# Changing a minibinder against an LprI-like domain

The target is the lysozyme inhibitor LprI-like N-terminal domain-containing protein from Gammaproteobacteria.

Target sequence: MKKWLLIGLLLTGAAMASDKIEHPCTVKGGGVTAGYLCAVNKMDIADKELNRTYLEALKRVKEEETALRKTWEKTDLVKPFRAAQRAWLTFRDAQCRFSGLSSTPSPWQAVQIEECKVRMTLERIAYFKAVYVG

Starting binder, the first baseline: MSKTEQALRLYRVFAEAAPELGLSDDEIGRYLAEPYEEVSDKGKDLDTVIEAARRHVESLRAAR

Structure prediction before any mutation:
Amino acid sequence: MKKWLLIGLLLTGAAMASDKIEHPCTVKGGGVTAGYLCAVNKMDIADKELNRTYLEALKRVKEEETALRKTWEKTDLVKPFRAAQRAWLTFRDAQCRFSGLSSTPSPWQAVQIEECKVRMTLERIAYFKAVYVG
Amino acid sequence: MSKTEQALRLYRVFAEAAPELGLSDDEIGRYLAEPYEEVSDKGKDLDTVIEAARRHVESLRAAR
Repeated sequence: MKKWLLIGLLLTGAAMASDKIEHPCTVKGGGVTAGYLCAVNKMDIADKELNRTYLEALKRVKEEETALRKTWEKTDLVKPFRAAQRAWLTFRDAQCRFSGLSSTPSPWQAVQIEECKVRMTLERIAYFKAVYVG
Repeated sequence: MSKTEQALRLYRVFAEAAPELGLSDDEIGRYLAEPYEEVSDKGKDLDTVIEAARRHVESLRAAR
């Protein structure tokens, strides 16, 4: 439910008073933990861009629905477009979980799952940027 | 709060206990990932999940 919505970024001046800033890709210990947190950070960035490009594509879909309804009054584009995105989010998470779990068990499975989500999300972003409506 | 900050807060729960408990990097990574997925994938409340992570640390401490 909450996965389709990338929160609005609201980072304010609180970070200016921080005594220590841990970068997720450089936490002590390296290895699996750094890899995981780094992938989470990449996913955080990718989810923000996904939400932005989705909303821009949705705007085009809404405009086309309005235009088509001048002739075909029952045209429905927005509803299936939103439904496709909800289904895609569920698919991404499930596919990446299977893909990571299907490899030889290792501490790196969680990293592989998250990196799979990053790759699929970048592909979806490209789709939204190129989606033709009309 | 960003998803990066949520994951870092969960990381700190295990990382702060790691010297006392002898947690390896592999263990810290595994232990933080599950609760992070409860927040990120299932929408659970972060404070609730952090408290659960702290109880996980206590159970590891008691098992020593």

Every structure and outcome here is a computer prediction, not a laboratory measurement.

## Round 1: L8A + Y11D + I28R

In the binder's first helix, L8 rests on target P24, and Y11 on V27, T33 and L37. In its second, I28 grazes T33. What happens when all three change?

Result: The variant is a far poorer predicted binder, with no reliable placement on the target. Lost nonpolar surface is a plausible cause, though no single change can be blamed.

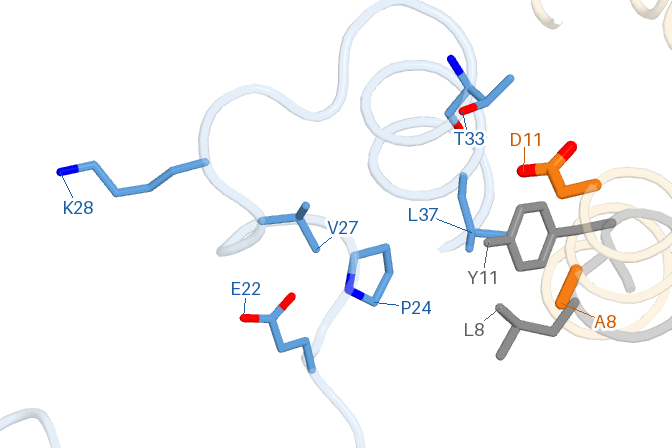
Y11D and L8A near target P24, V27, T33 and L37, with old side chains gray, new ones orange and target residues blue. Only one of the repeated predictions is pictured each time, with dashes for its possible hydrogen bonds; the description keeps to bonds found in a majority of the models.

## Round 2: T4S

Binder T4, in the first helix, touches target P24 and hydrogen-bonds to N41 and D44. Can serine do the same job?

Result: The change is predicted to diminish binding sharply, leaving the pose uncertain. Serine keeps the hydroxyl, so threonine's methyl group probably matters, filling space or orienting the hydrogen bonds.

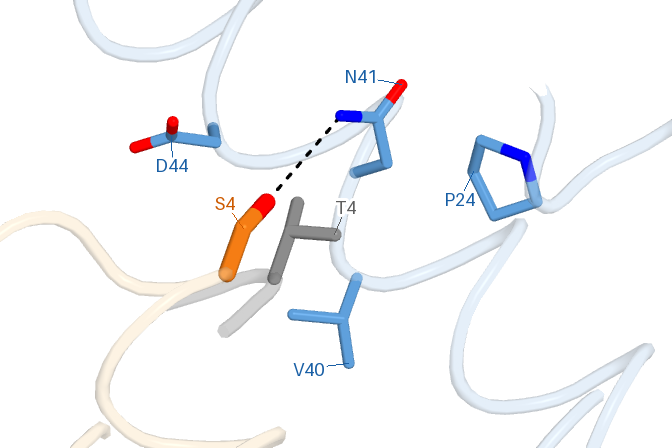
T4S beside target P24, N41 and D44.

## Round 3: S2K + I28A

Binder S2, in the opening loop, brushes target D44, and I28 brushes T33. How do lysine and alanine fare there?

Result: By the score, the pair is far inferior, and no dependable complex emerges. Such light contacts do not explain the loss.

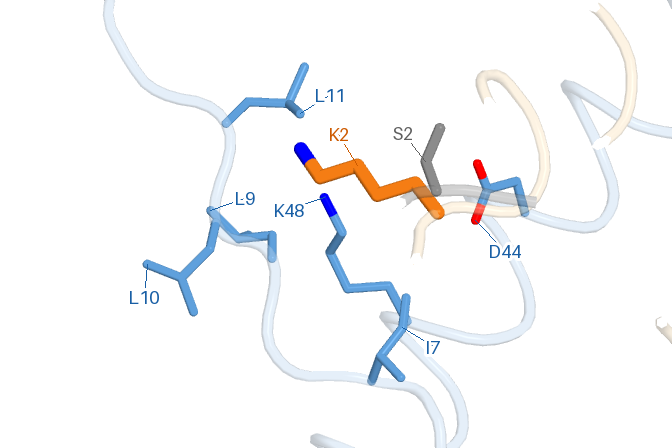
S2K, overlaid on the baseline pose, near target D44 and K48.

## Round 4: Y36R

Binder Y36, in the second helix, lies against the target's own Y36 and V40. Does arginine suit this spot?

Result: This is a much poorer predicted binder, without a settled pose. The nonpolar patch likely prefers a ring to a flexible, charged chain.

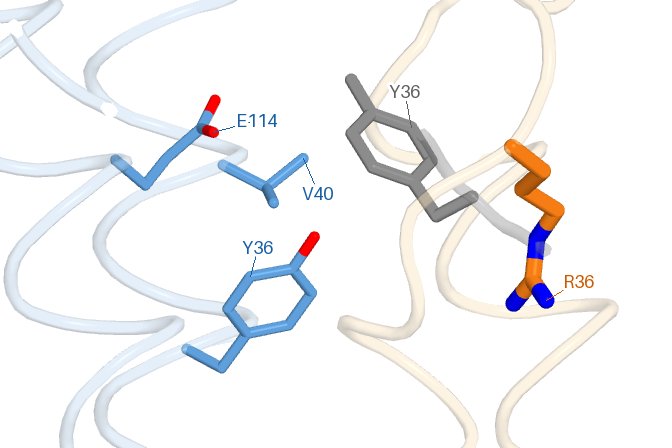
Y36R, overlaid on the baseline pose, near target Y36 and V40.

## Round 5: M1D + K3R + E16D

Binder K3 leans on target D44 and hydrogen-bonds to it through the backbone, while M1 and E16 make no steady contact. What does this trio do?

Result: It gives a better predicted binder and becomes the baseline. R3 touches target M43 and D44 and forms a salt bridge with D47, despite the positive R92 nearby. Binder S2 gains a hydrogen bond to D44 and A7 meets V40, while T4 loses its snug fit against N41. Arginine's reach may be the reason, since D1 and D16 make no steady contact, but it is not tested alone.

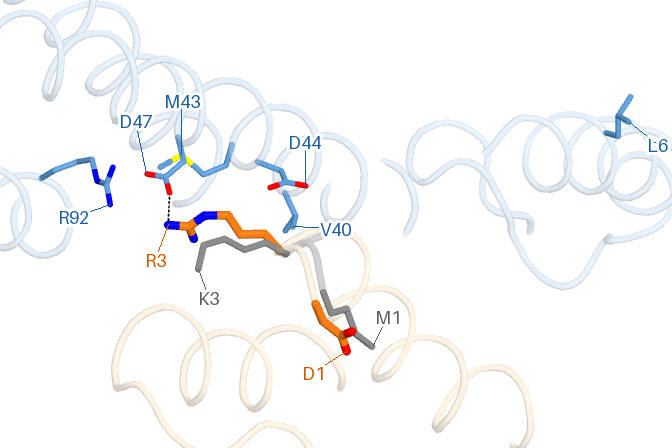
K3R and M1D, with target M43, D44, D47 and R92.

## Round 6: S2A + T4I + Y36N

Binder S2 and T4 hydrogen-bond to target D44, T4 also to N41, and binder Y36 covers target Y36 and V40. Are these side chains interchangeable with the new ones?

Result: Predicted binding diminishes greatly, and the binder cannot be placed reliably. Two hydroxyls and a ring disappear together, and any of those losses could matter.

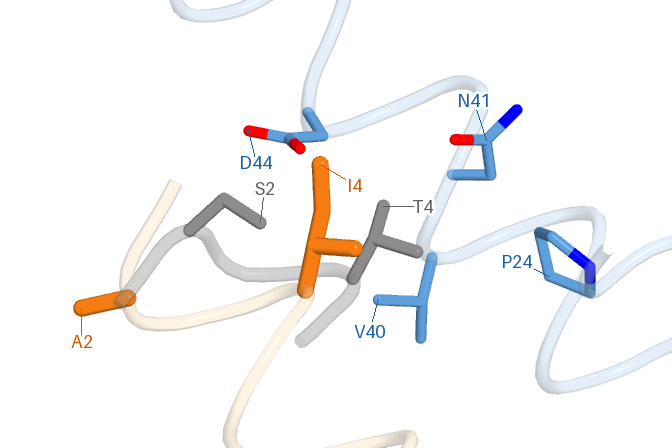
T4I and S2A, overlaid on the baseline pose, near target N41 and D44.

## Round 7: R3N + L8V

Binder R3 pairs with target D47, while L8 now only skims E22 and L37. What follows from shortening both?

Result: The variant is far inferior by the score, its pose unresolved. Neutral asparagine cannot supply the salt bridge, though valine may contribute too.

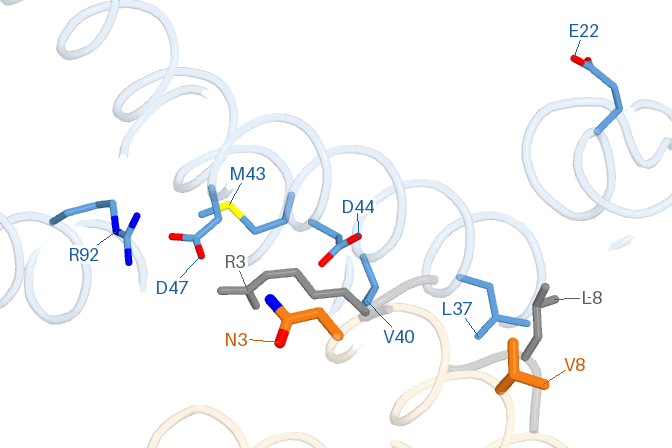
R3N and L8V, with target E22, L37, D44 and D47.

## Round 8: R3N + G29N + D41K

Alongside R3's bridge to target D47, binder G29 makes a backbone hydrogen bond to T33, and D41 pairs with K117 close to the acidic D93. How does rearranging these charges and enlarging the glycine play out?

Result: A much poorer predicted binder emerges, with no trustworthy pose. Lysine might suit D93, but two salt bridges are given up and asparagine may crowd T33.

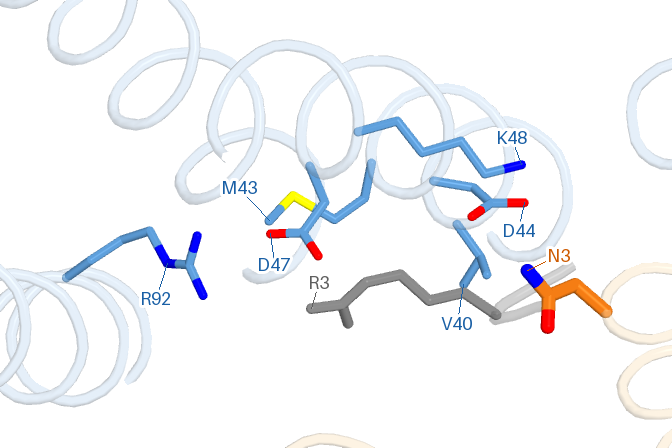
R3N, overlaid on the baseline pose, near target D44, D47 and R92.

## Round 9: T4R + Y36I

Binder T4 sits among target P24, N41 and D44, and binder Y36 on target Y36 and V40. Do arginine and isoleucine fit?

Result: Together they are predicted to diminish binding severely, and placement is uncertain. Arginine may be too long for threonine's niche, and isoleucine lacks tyrosine's flat face.

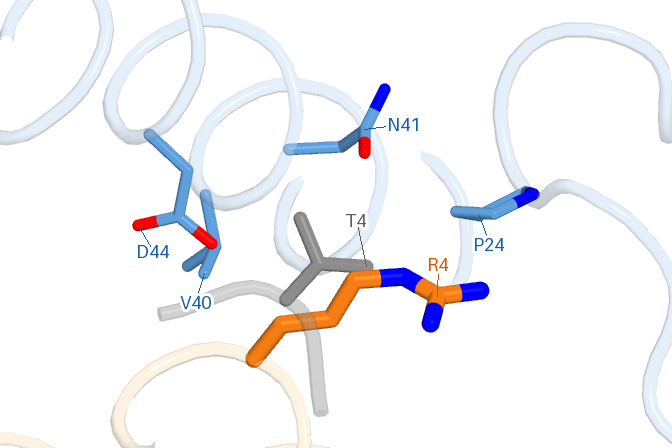
T4R among target P24, V40, N41 and D44.

## Round 10: D25F + L32H

In the second helix, binder D25 touches target G31 and hydrogen-bonds to the V32 backbone and to T33, while L32 nestles against target Y36 and L37. What do two rings bring?

Result: The score rates this variant far inferior, and it finds no firm pose. Phenylalanine cannot reproduce aspartate's side-chain hydrogen bonds, and histidine is more polar than leucine, so either could be responsible.

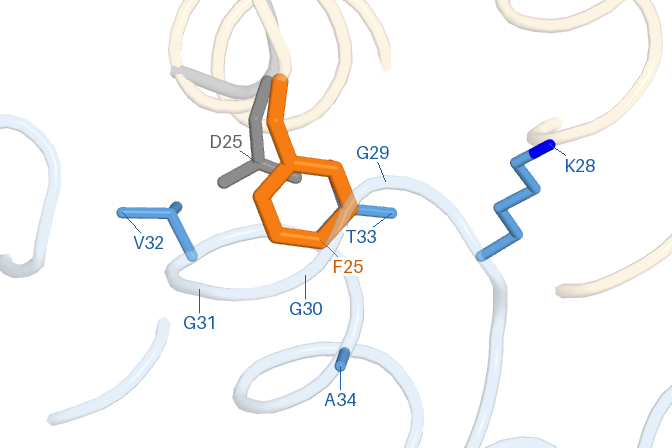
D25F, overlaid on the baseline pose, near target G31, V32 and T33.

## Round 11: R3T

Binder R3 stretches along target M43 and D44 to D47. Is threonine enough?

Result: This change alone makes a far poorer predicted binder with an unreliable pose. Position 3 appears to need a long, positive side chain beside these acids, as lysine and arginine both provide.

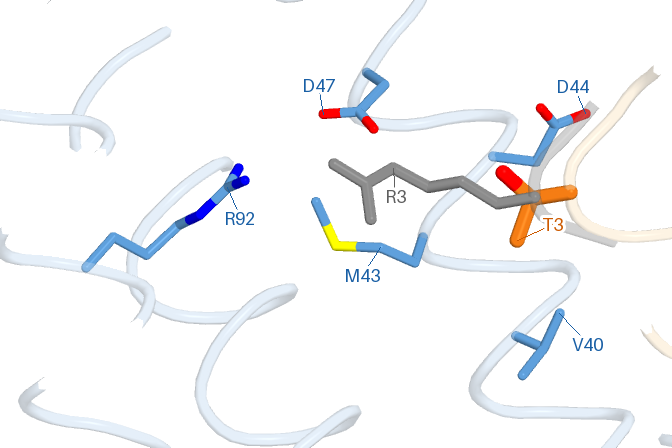
R3T near target M43, D44 and D47.

## Round 12: G29A

Binder G29 meets target T33 through a backbone hydrogen bond. What does an added methyl group do?

Result: It is predicted to boost binding, and A29 joins the baseline. The hydrogen bond stays, and alanine now presses against V32 and T33. It probably fills a small gap and may also steady the helix.

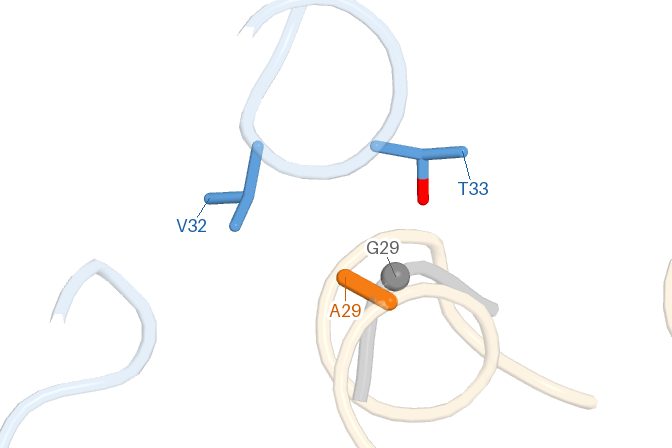
G29A beside target V32 and T33.

## Round 13: R3V + A33M

Binder R3 bridges to target D47, and A33, in the second helix, abuts target Y36. How do two hydrophobic replacements compare?

Result: They are far inferior by the score, yielding no credible pose. Losing arginine could suffice, as in round 11, so methionine's effect remains unknown.

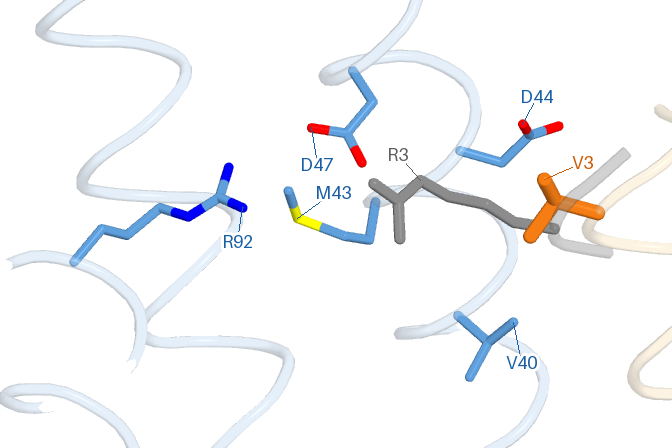
R3V near target M43, D44 and D47.

## Round 14: A29D

Binder A29 fits against target V32 and T33. Does aspartate belong there?

Result: Predicted binding drops steeply, and the pose becomes doubtful. The space seems sized for a methyl group rather than a larger polar one, which also fits asparagine in round 8.

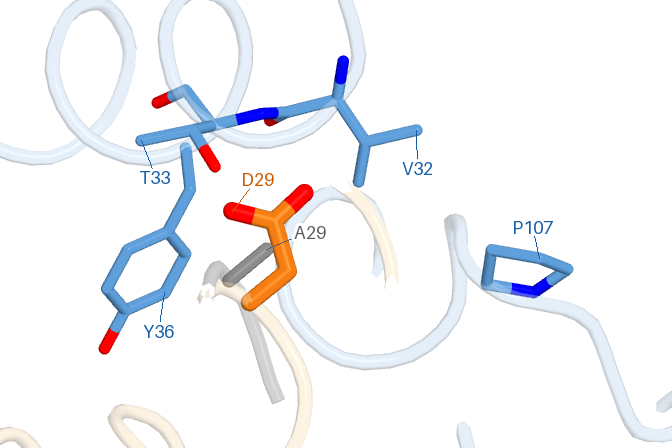
A29D, overlaid on the baseline pose, near target V32, T33 and Y36.

## Round 15: Y11H

Binder Y11 spans target V27, T33 and L37. Can another ring stand in?

Result: Histidine makes a far poorer predicted binder. It keeps T33 and L37 but loses V27. Binder R3 leaves M43 and D44 for V40 and a salt bridge with E114, S2 loses its bond to D44, and L8 settles on L37. The smaller, more polar ring may hold the first helix less well.

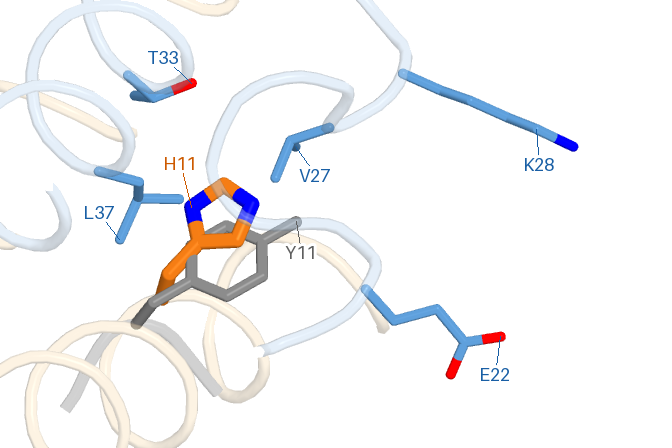
Y11H near target V27, T33 and L37.

## Round 16: L8E

Binder L8 lightly touches target E22, V27 and L37. What does a negative charge do here?

Result: The variant is inferior by the score. E8 only grazes I21, while binder T4 loses P24 and Y11 loses V27. Glutamate may be unwelcome between acidic E22 and nonpolar neighbors.

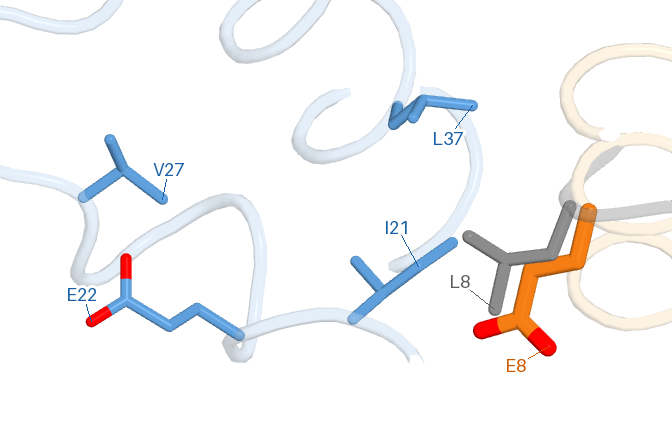
L8E near target I21, E22, V27 and L37.

## Round 17: R9E + E37Y

Binder R9, in the first helix, has no steady contact, and E37, in the second, skims target Y36, R97 and I113. What comes of changing both?

Result: The pair is predicted to boost binding and is kept. Y37 lies against target R97, while E9 has no steady partner. Binder Y11 now touches I21 and hydrogen-bonds to its backbone, and D16 forms a salt bridge with K20. A ring against arginine is favorable chemistry, but neither change is isolated. The T4–P24 and Y11–V27 contacts vanish, as does the one between the two Y36 residues, so these seem dispensable.

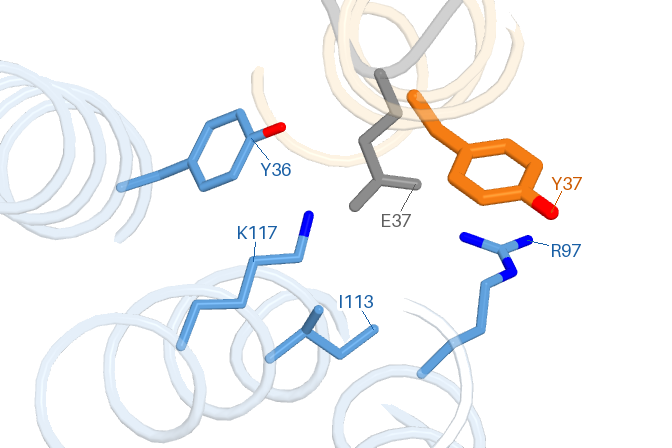
E37Y near target Y36, R97 and I113.

## The resulting design

The best design carries M1D + K3R + R9E + E16D + G29A + E37Y. It is a far better predicted binder than the start, with a confidently modelled interface.

Final sequence: DSRTEQALELYRVFADAAPELGLSDDEIARYLAEPYYEVSDKGKDLDTVIEAARRHVESLRAAR

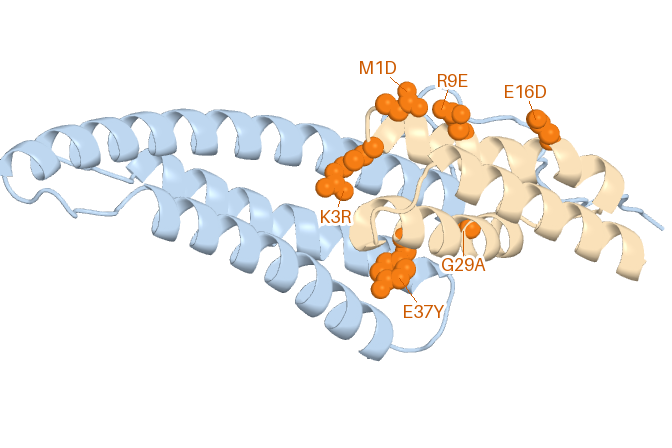
The final complex, with the target pale blue, the binder pale orange and changed side chains as orange spheres.

## What this target wants

The predictions favor a long, positive side chain at binder position 3, facing target D44 and D47, and threonine at 4, bonding to N41 and D44. They favor tyrosine at 11, over T33 and L37, alanine at 29, against V32 and T33, and tyrosine at 36, on V40. Single changes support each preference.

With less direct evidence, they favor binder D25 bonding to target V32 and T33, nonpolar L32 against Y36 and L37, and Y37 against R97. Salt bridges from binder D16, E34 and D41 to target K20, R97 and K117 complete the modelled interface.

They disfavor short neutral residues at binder position 3, acids at 8 or 29, and arginine at 36. Even the conservative-looking T4S and Y11H carry large predicted costs.